# Fitting a nanobody to the helical face of an antitoxin

A helical protein surface poses a mixed chemical problem. At this site on a Sphingomonas protein containing an antitoxin Xre/MbcA/ParS-like toxin-binding domain, tryptophan, isoleucine and valine sit among arginines and amides. A binder must cover nonpolar surface without leaving buried polar groups short of partners.

Target sequence: MSEVAADETDLTKPVRRPFRKSYTKNLMPADAVARQGQITRIAWEKMREPGEAIAWLNAHDDALGGRPIDLATASVEGFAAVEAAIGARV

Starting nanobody (VHH): ELQLVESGGGLVQAGGSLTVSCAASGFTVSPYDMGWSRQAPGKERELVAYINQYGLTLYEDTVKGRFTISRDNAKNTLYLQMNSLKPEDTAMYYCARYDLGRDIKIYWGQGTQVTVSG

Folding the sequences together gives this model.
Amino acid sequence: MSEVAADETDLTKPVRRPFRKSYTKNLMPADAVARQGQITRIAWEKMREPGEAIAWLNAHDDALGGRPIDLATASVEGFAAVEAAIGARV
Amino acid sequence: ELQLVESGGGLVQAGGSLTVSCAASGFTVSPYDMGWSRQAPGKERELVAYINQYGLTLYEDTVKGRFTISRDNAKNTLYLQMNSLKPEDTAMYYCARYDLGRDIKIYWGQGTQVTVSG
Repeated sequence: MSEVAADETDLTKPVRRPFRKSYTKNLMPADAVARQGQITRIAWEKMREPGEAIAWLNAHDDALGGRPIDLATASVEGFAAVEAAIGARV
Repeated sequence: ELQLVESGGGLVQAGGSLTVSCAASGFTVSPYDMGWSRQAPGKERELVAYINQYGLTLYEDTVKGRFTISRDNAKNTLYLQMNSLKPEDTAMYYCARYDLGRDIKIYWGQGTQVTVSG
């Protein structure tokens, strides 16, 4: 039944980032990490059941055309779309 | 082989404190989202505390401020510190590892019973 998460080699590379402080926004992956955390908190707080929030974020959603977590992480536009979808579900 | 083994449950008086632990083997806890869920008799299992791979912690409303999830990567162990316990917290407590890749998979431990009297 259970399978090892076999396809995470590209996503789970060791994160040893030193802490950085910058007044100019640098790309990736700090912005993506922030969007992931923000959308997860929004879903957790607004959806009725926390487990359902985690499951929904990580499963394919046909209306959005992908996993909500991936869309929110990938771009500001995706984040806004997922935030709106969360609002429509509550 | 992947295992999650909870321990530290027991009987405690209302208002008391208890820490439950989840020892992981067969994987390292650091790259995974993890959580604690509980199931009281006759009720559905509910996720009460969650920690993501970056350290974000989230709590179900009724335990917020009383429970603290943490993990010790050196010991490969997840913790739930429970303070100000109430009889309503009585449940079997389960540790979980969340694999959030292409398919969502949740790996559960066997559970540890927490019983709050009074």

All structures and binding verdicts here came from prediction, and none was tested experimentally. Numbering is sequential along each chain and follows no antibody scheme.

Initially, the binder's CDR2 lay against target Val33, Gln36, Gly37, Arg41, Trp44 and Ile54, while its CDR3 reached target Ala55, Asn58 and Arg67. Binder framework residue Leu47 met target Trp44 and Pro50. A script chose the substitutions, all in the binder. Each mutant was built on, and compared with, the best design so far, called the incumbent.

## 1. p.Leu100Gly + p.Ile104Tyr

In CDR3, Leu100 touched target Asn58 and made a backbone hydrogen bond to target Arg67, while Ile104 rested on target Ala55 and Asn58. Predicted affinity increased greatly, and this mutant became the incumbent.

The pose shifted, with Gly100 only grazing target Arg67 and Tyr104 keeping isoleucine's partners. A broad ring may have covered the helix better, but this pair alone could not assign credit.

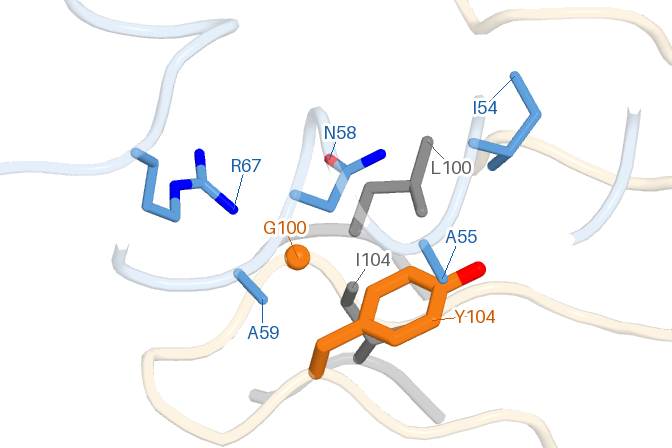
Substitutions p.Leu100Gly + p.Ile104Tyr, with old side chains gray, new ones orange, and target Ile54, Ala55, Asn58, Ala59 and Arg67 blue. Each close-up shows one of several predicted models, with close polar atoms joined by dashes; the text goes by what most predictions agree on, which may be fewer bonds.

## 2. p.Gly101Ser + p.Tyr104Gly

Binder Gly101 lightly brushed target Asn58 and Arg67, and Tyr104 covered target Ala55 and Asn58. Predicted affinity decreased, so the incumbent stayed. Ser101 kept the same faint contacts, whereas Gly104 just reached target Ala59, suggesting that the missing ring mattered.

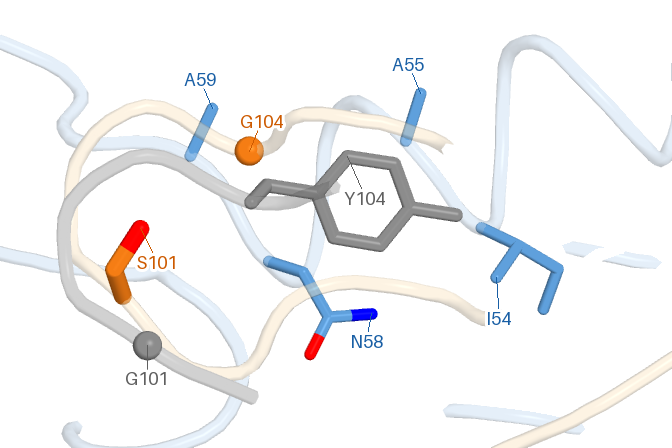
Substitutions p.Gly101Ser + p.Tyr104Gly beside target Ile54, Ala55, Asn58 and Ala59.

## 3. p.Tyr50Ile + p.Gly100Glu

Tyr50 in CDR2 bridged target Trp44 and Ile54, while binder Gly100 hardly met target Arg67. The pair decreased predicted affinity and was dropped.

The nanobody adopted a different pose, with Ile50 against target Phe19 and Tyr23, and Glu100 skimming target Arg20. Either substitution could have unsettled the original arrangement.

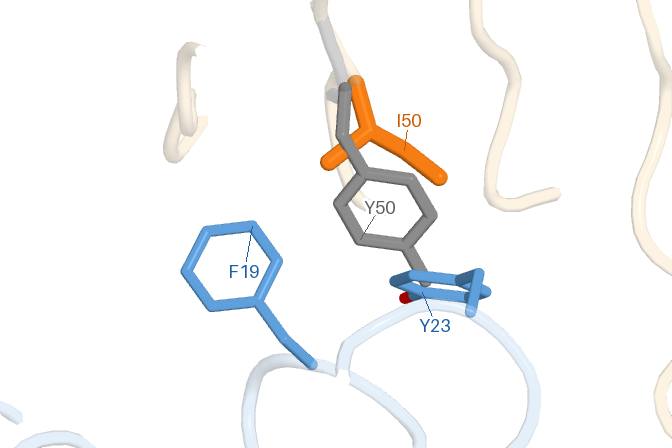
Substitution p.Tyr50Ile near target Phe19 and Tyr23, with the old binder overlaid on the new pose.

## 4. p.Tyr104Ile

Binder Tyr104, lying over target Ala55 and Asn58, reverted to isoleucine. A large decrease in predicted affinity followed, and no reliable pose emerged. With Gly100 held constant, this tied the first mutant's gain to tyrosine, which was retained. Its flat ring probably suited the surface around the target's small Ala55 better than a branched chain did.

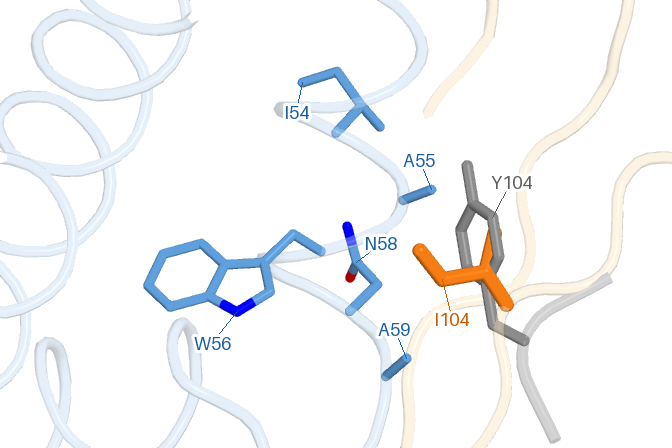
Substitution p.Tyr104Ile, overlaid on the incumbent's pose, with target Ile54, Ala55, Trp56, Asn58 and Ala59.

## 5. p.Tyr104Gly

The same side chain over target Ala55 and Asn58 was removed altogether. Predicted affinity decreased sharply.

In a shifted pose, Gly104 only grazed target Ala59. Binder Asp33 gained a hydrogen bond to target Asn58, but binder Tyr59 lost its backbone bond to target Trp44, so the ring may have helped position the whole nanobody. The contacts did not clearly explain why mutant 2 suffered less.

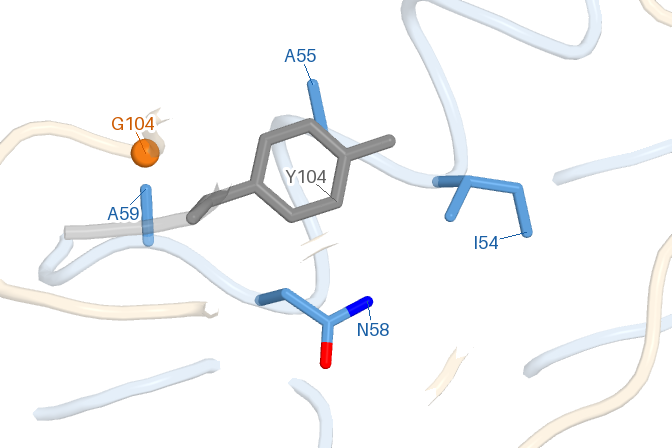
Substitution p.Tyr104Gly facing target Ile54, Ala55, Asn58 and Ala59.

## 6. p.Tyr59Arg

Tyr59 in CDR2 formed a backbone hydrogen bond with target Trp44. With arginine there, predicted affinity decreased. The pose moved, leaving Arg59 in marginal contact with that tryptophan. Arginine has the same backbone groups, so the effect was probably indirect, through how the strand sat.

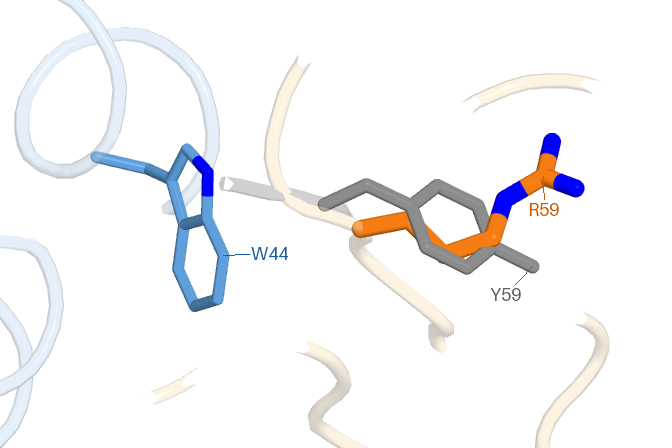
Substitution p.Tyr59Arg next to target Trp44.

## 7. p.Leu58Asn + p.Tyr98Thr

Leu58 in CDR2 nestled among target Thr40, Arg41 and Trp44, and Tyr98 in CDR3 leaned on target Ile54. Predicted affinity decreased steeply, and the binder could not be placed with confidence. Both substitutions removed nonpolar surface, a plausible cause, although their effects could not be separated here.

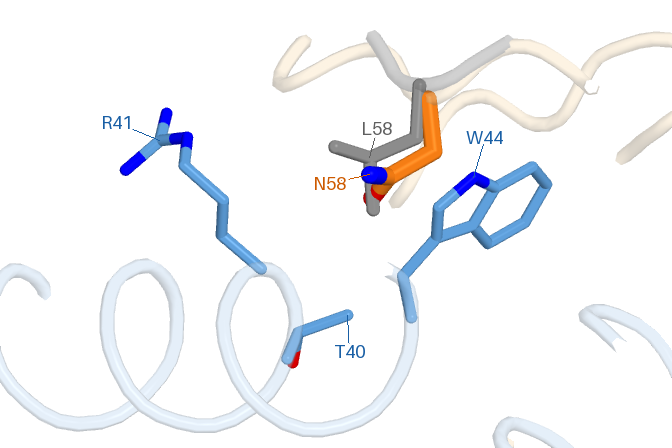
Substitution p.Leu58Asn, overlaid on the incumbent's pose, among target Thr40, Arg41 and Trp44.

## 8. p.Gly100Leu

Binder Gly100, scarcely in contact with target Arg67, reverted to leucine. Predicted affinity increased, making this the new incumbent, with both Leu100 and Tyr104 carried forward.

As the pose shifted, Leu100 regained its contact with target Asn58 and its backbone bond to target Arg67. Binder framework residue Glu60 also settled against target Pro50. Leucine likely added packing and restrained a loop that glycine had left flexible. The first mutant had thus improved despite one of its substitutions.

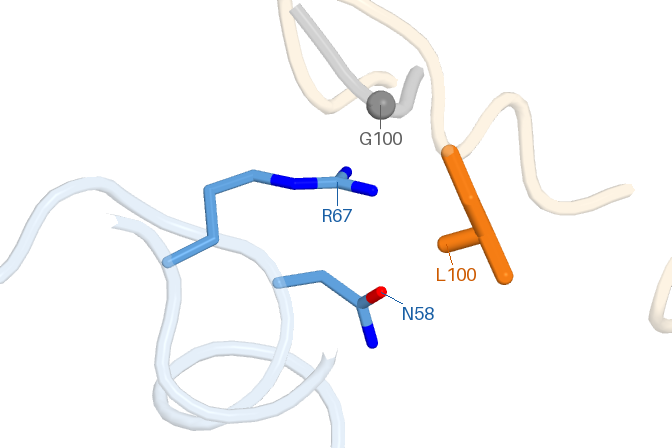
Substitution p.Gly100Leu with target Asn58 and Arg67.

## 9. p.Tyr32Arg + p.Tyr54Met

Tyr32 in CDR1 had no consistent target contact, whereas Tyr54 in CDR2 spanned target Met28, Val33 and Gln36. This mutant showed a large decrease in predicted affinity and had no dependable pose. Flexible methionine may have been a poor replacement for a rigid ring, though an effect of Arg32 could not be excluded.

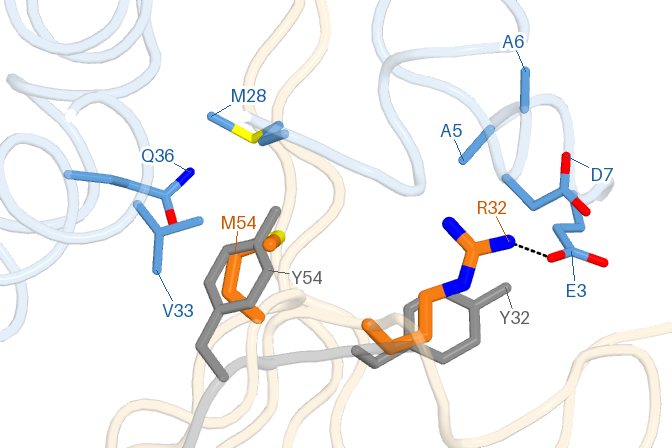
Substitutions p.Tyr32Arg + p.Tyr54Met with target Glu3, Ala5, Ala6, Asp7, Met28, Val33 and Gln36.

## 10. p.Thr28Asp + p.Leu58Tyr

Thr28 in CDR1 lacked a stable target partner, and binder Leu58 contacted target Thr40, Arg41 and Trp44. Together the substitutions greatly decreased predicted affinity, leaving the pose uncertain. Tyrosine might have been too bulky for leucine's niche, but the new charge on CDR1 confounded that reading.

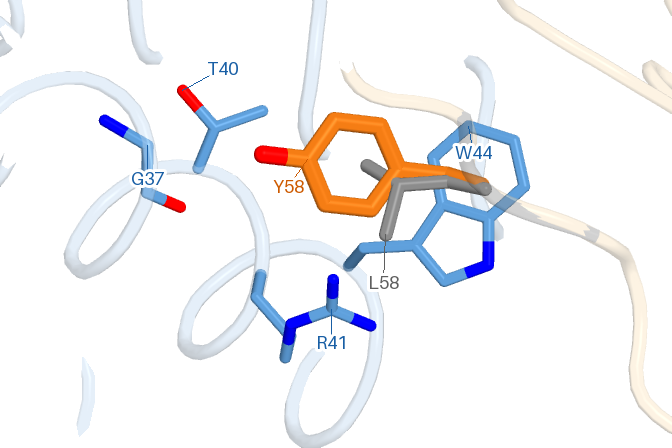
Substitution p.Leu58Tyr, superimposed on the incumbent's pose, with target Gly37, Thr40, Arg41 and Trp44.

## 11. p.Tyr54Ala + p.Leu58Val

Two CDR2 side chains were shortened: Tyr54, over target Met28, Val33 and Gln36, and Leu58, beside target Thr40, Arg41 and Trp44. Predicted affinity decreased markedly, and no convincing complex was modelled. Both replacements were nonpolar, so lost reach at either position was a likely cause.

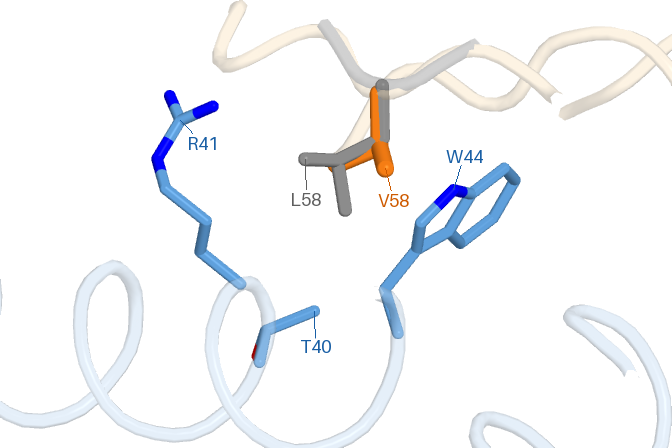
Substitution p.Leu58Val, placed in the incumbent's pose, near target Thr40, Arg41 and Trp44.

## 12. p.Gly101Ser

In the incumbent, binder Gly101 made a backbone hydrogen bond to target Arg67. Serine left predicted affinity essentially unchanged, and glycine was kept. Ser101 made only glancing contact with that arginine, suggesting that this particular bond contributed little.

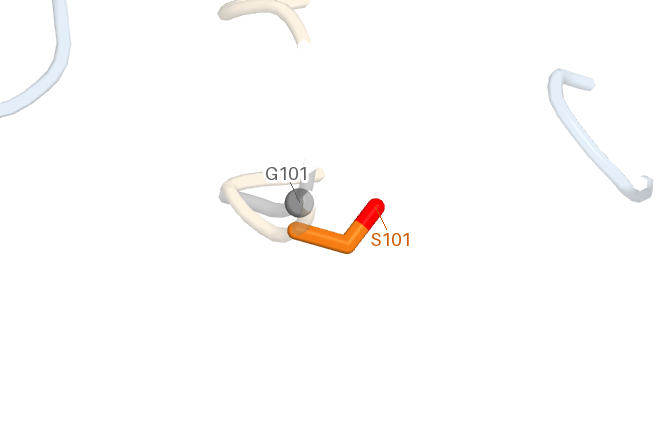
Substitution p.Gly101Ser, with the old binder overlaid on the new pose and no target residue near enough to draw.

## 13. p.Thr28Phe + p.Tyr104Gln

Binder Thr28 made no lasting target contact, while Tyr104 now covered target Ile54, Ala55 and Asn58. The decrease in predicted affinity was large, and no trustworthy pose remained. Glutamine can hydrogen-bond but offers no aromatic face, which fitted the earlier losses at position 104, although Phe28 may have contributed.

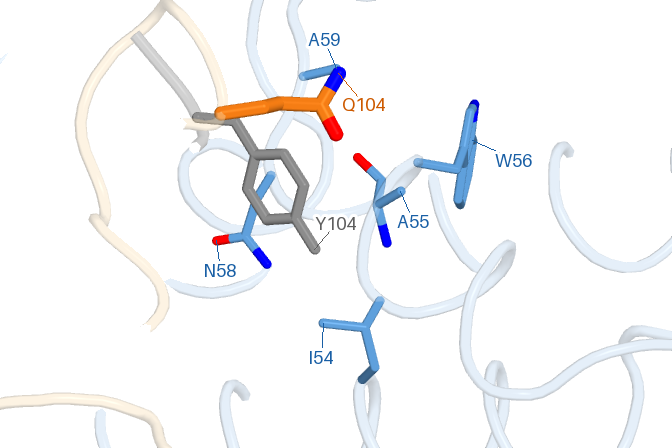
Substitution p.Tyr104Gln alongside target Ile54, Ala55, Trp56, Asn58 and Ala59.

## 14. p.Leu56Tyr + p.Tyr104Leu

Leu56 in CDR2 sat against target Gly37 and Thr40, and binder Tyr104 against target Ile54, Ala55 and Asn58. Exchanging the two residue types decreased predicted affinity severely, and the binding geometry was unresolved. Crowding at position 56, loss of the ring at 104, or both could have been responsible.

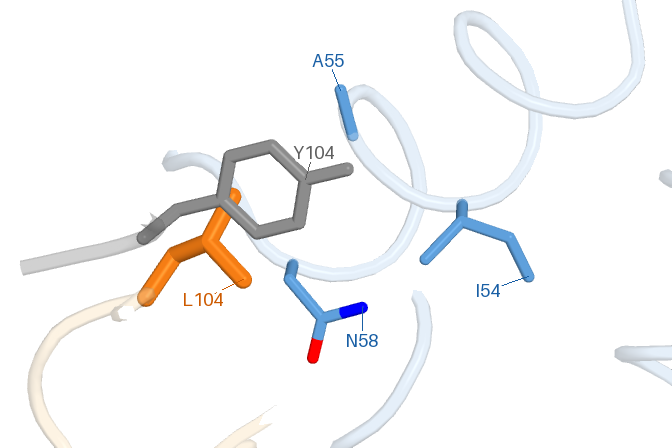
Substitution p.Tyr104Leu opposite target Ile54, Ala55 and Asn58.

## 15. p.Tyr50Glu

Binder Tyr50 lay against target Trp44 and Ile54. Glutamate brought a large decrease in predicted affinity. The nanobody docked differently, with Glu50 against target Phe19. Burying a carboxylate between the original hydrophobic partners would probably have been costly. The mutant carrying Ile50 had also changed pose, hinting that the ring's shape mattered too.

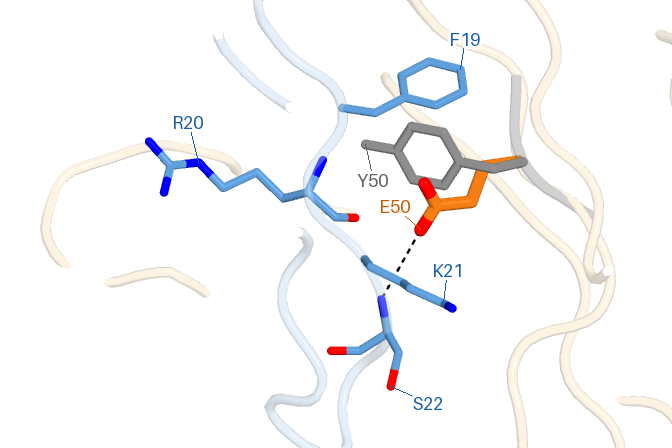
Substitution p.Tyr50Glu near target Phe19, Arg20, Lys21 and Ser22, with the old binder overlaid on the new pose.

## 16. p.Leu58Gln

Binder Leu58, cradled by target Thr40, Arg41 and Trp44, was changed on its own. Predicted affinity decreased greatly, with no credible pose. This isolated the importance of position 58, where a polar amide presumably matched the target's indole ring and the carbon chain of its arginine poorly.

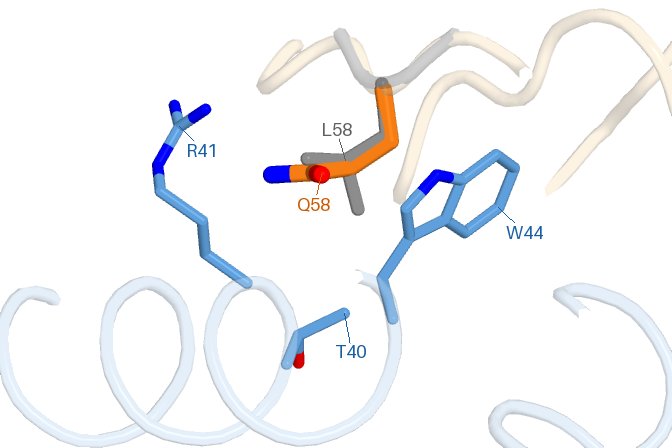
Substitution p.Leu58Gln, overlaid on the incumbent's pose, beside target Thr40, Arg41 and Trp44.

## 17. p.Tyr98Leu

Binder Tyr98 rested on target Ile54. When leucine replaced it, predicted affinity decreased sharply.

The pose shifted, Leu98 hardly reached that isoleucine, and binder Leu100 lost its backbone bond to target Arg67. The tyrosine may therefore have both covered the helix and braced CDR3.

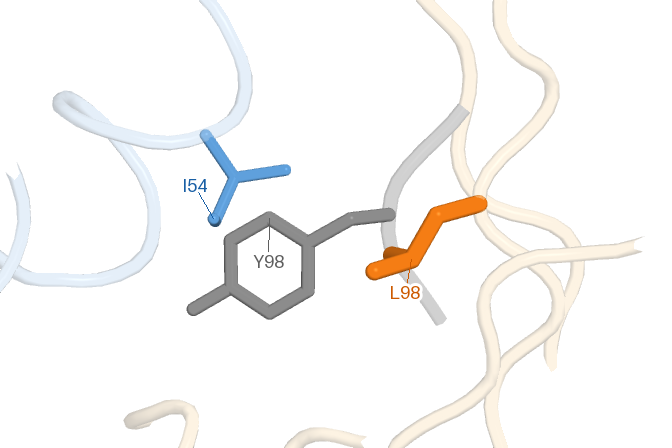
Substitution p.Tyr98Leu next to target Ile54.

## 18. p.Leu58Glu

An acidic side chain replaced binder Leu58, which had adjoined target Thr40, Arg41 and Trp44. The result was a steep decrease in predicted affinity, without a reliable pose. Any attraction to the target's arginine apparently failed to repay the lost packing and the cost of stripping water from a carboxylate.

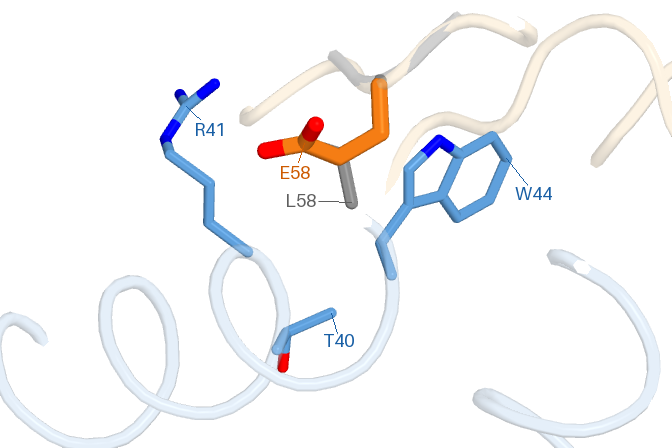
Substitution p.Leu58Glu, superimposed on the incumbent's pose, with target Thr40, Arg41 and Trp44.

## 19. p.Tyr54Lys + p.Arg97Leu

Binder Tyr54 covered target Met28, Val33 and Gln36, while Arg97 in CDR3 had no persistent target contact. Predicted affinity decreased greatly, and the binder's placement was uncertain. Lysine may have put charge on a largely nonpolar patch, or losing Arg97 may have reshaped CDR3.

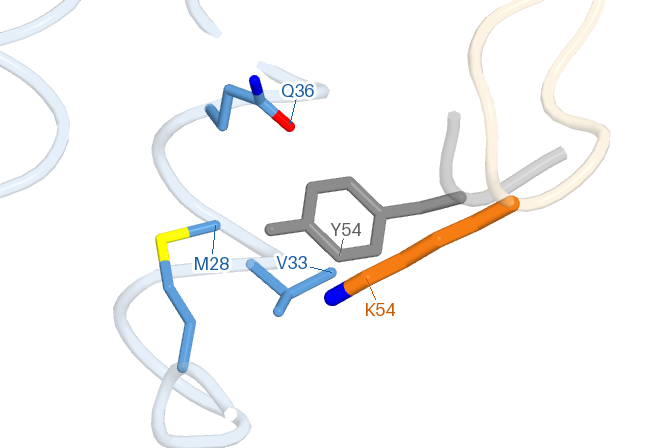
Substitution p.Tyr54Lys, placed in the incumbent's pose, near target Met28, Val33 and Gln36.

## The final design and what the target favored

The best design was mutant 8, which differed from the start only by p.Ile104Tyr. Its predicted affinity was far higher than that of the starting nanobody, and its interface was modelled with moderate confidence.

Final sequence: ELQLVESGGGLVQAGGSLTVSCAASGFTVSPYDMGWSRQAPGKERELVAYINQYGLTLYEDTVKGRFTISRDNAKNTLYLQMNSLKPEDTAMYYCARYDLGRDYKIYWGQGTQVTVSG

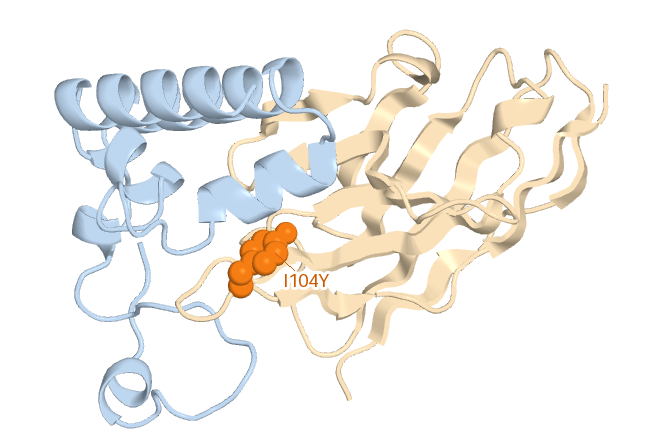
The whole final complex, with the target pale blue, the binder pale orange and the side chain from p.Ile104Tyr as orange spheres.

The predictions favored aromatic rings around the target helix bearing Ile54, Ala55 and Asn58. Binder Tyr104 covered that stretch, Tyr98 met target Ile54, and Tyr50 linked it to target Trp44. Single substitutions supported each tyrosine, although other aromatic residues were never tried there.

Beside target Thr40, Arg41 and Trp44, they favored nonpolar leucine at binder position 58. Leucine was also preferred to glycine at 100, and tyrosine to arginine at 59, each accompanied by a backbone hydrogen bond to the target. Position 101 tolerated either glycine or serine. Binder Tyr54 and Leu56 appeared to suit the patch around target Val33 and Gly37, but were changed only in paired substitutions, and the contacts of binder Leu47 and Glu60 went untested.

The predictions argued against trading the central rings for smaller or aliphatic side chains, placing an acid at binder position 50, and putting a polar or acidic residue at 58, even with a target arginine close by.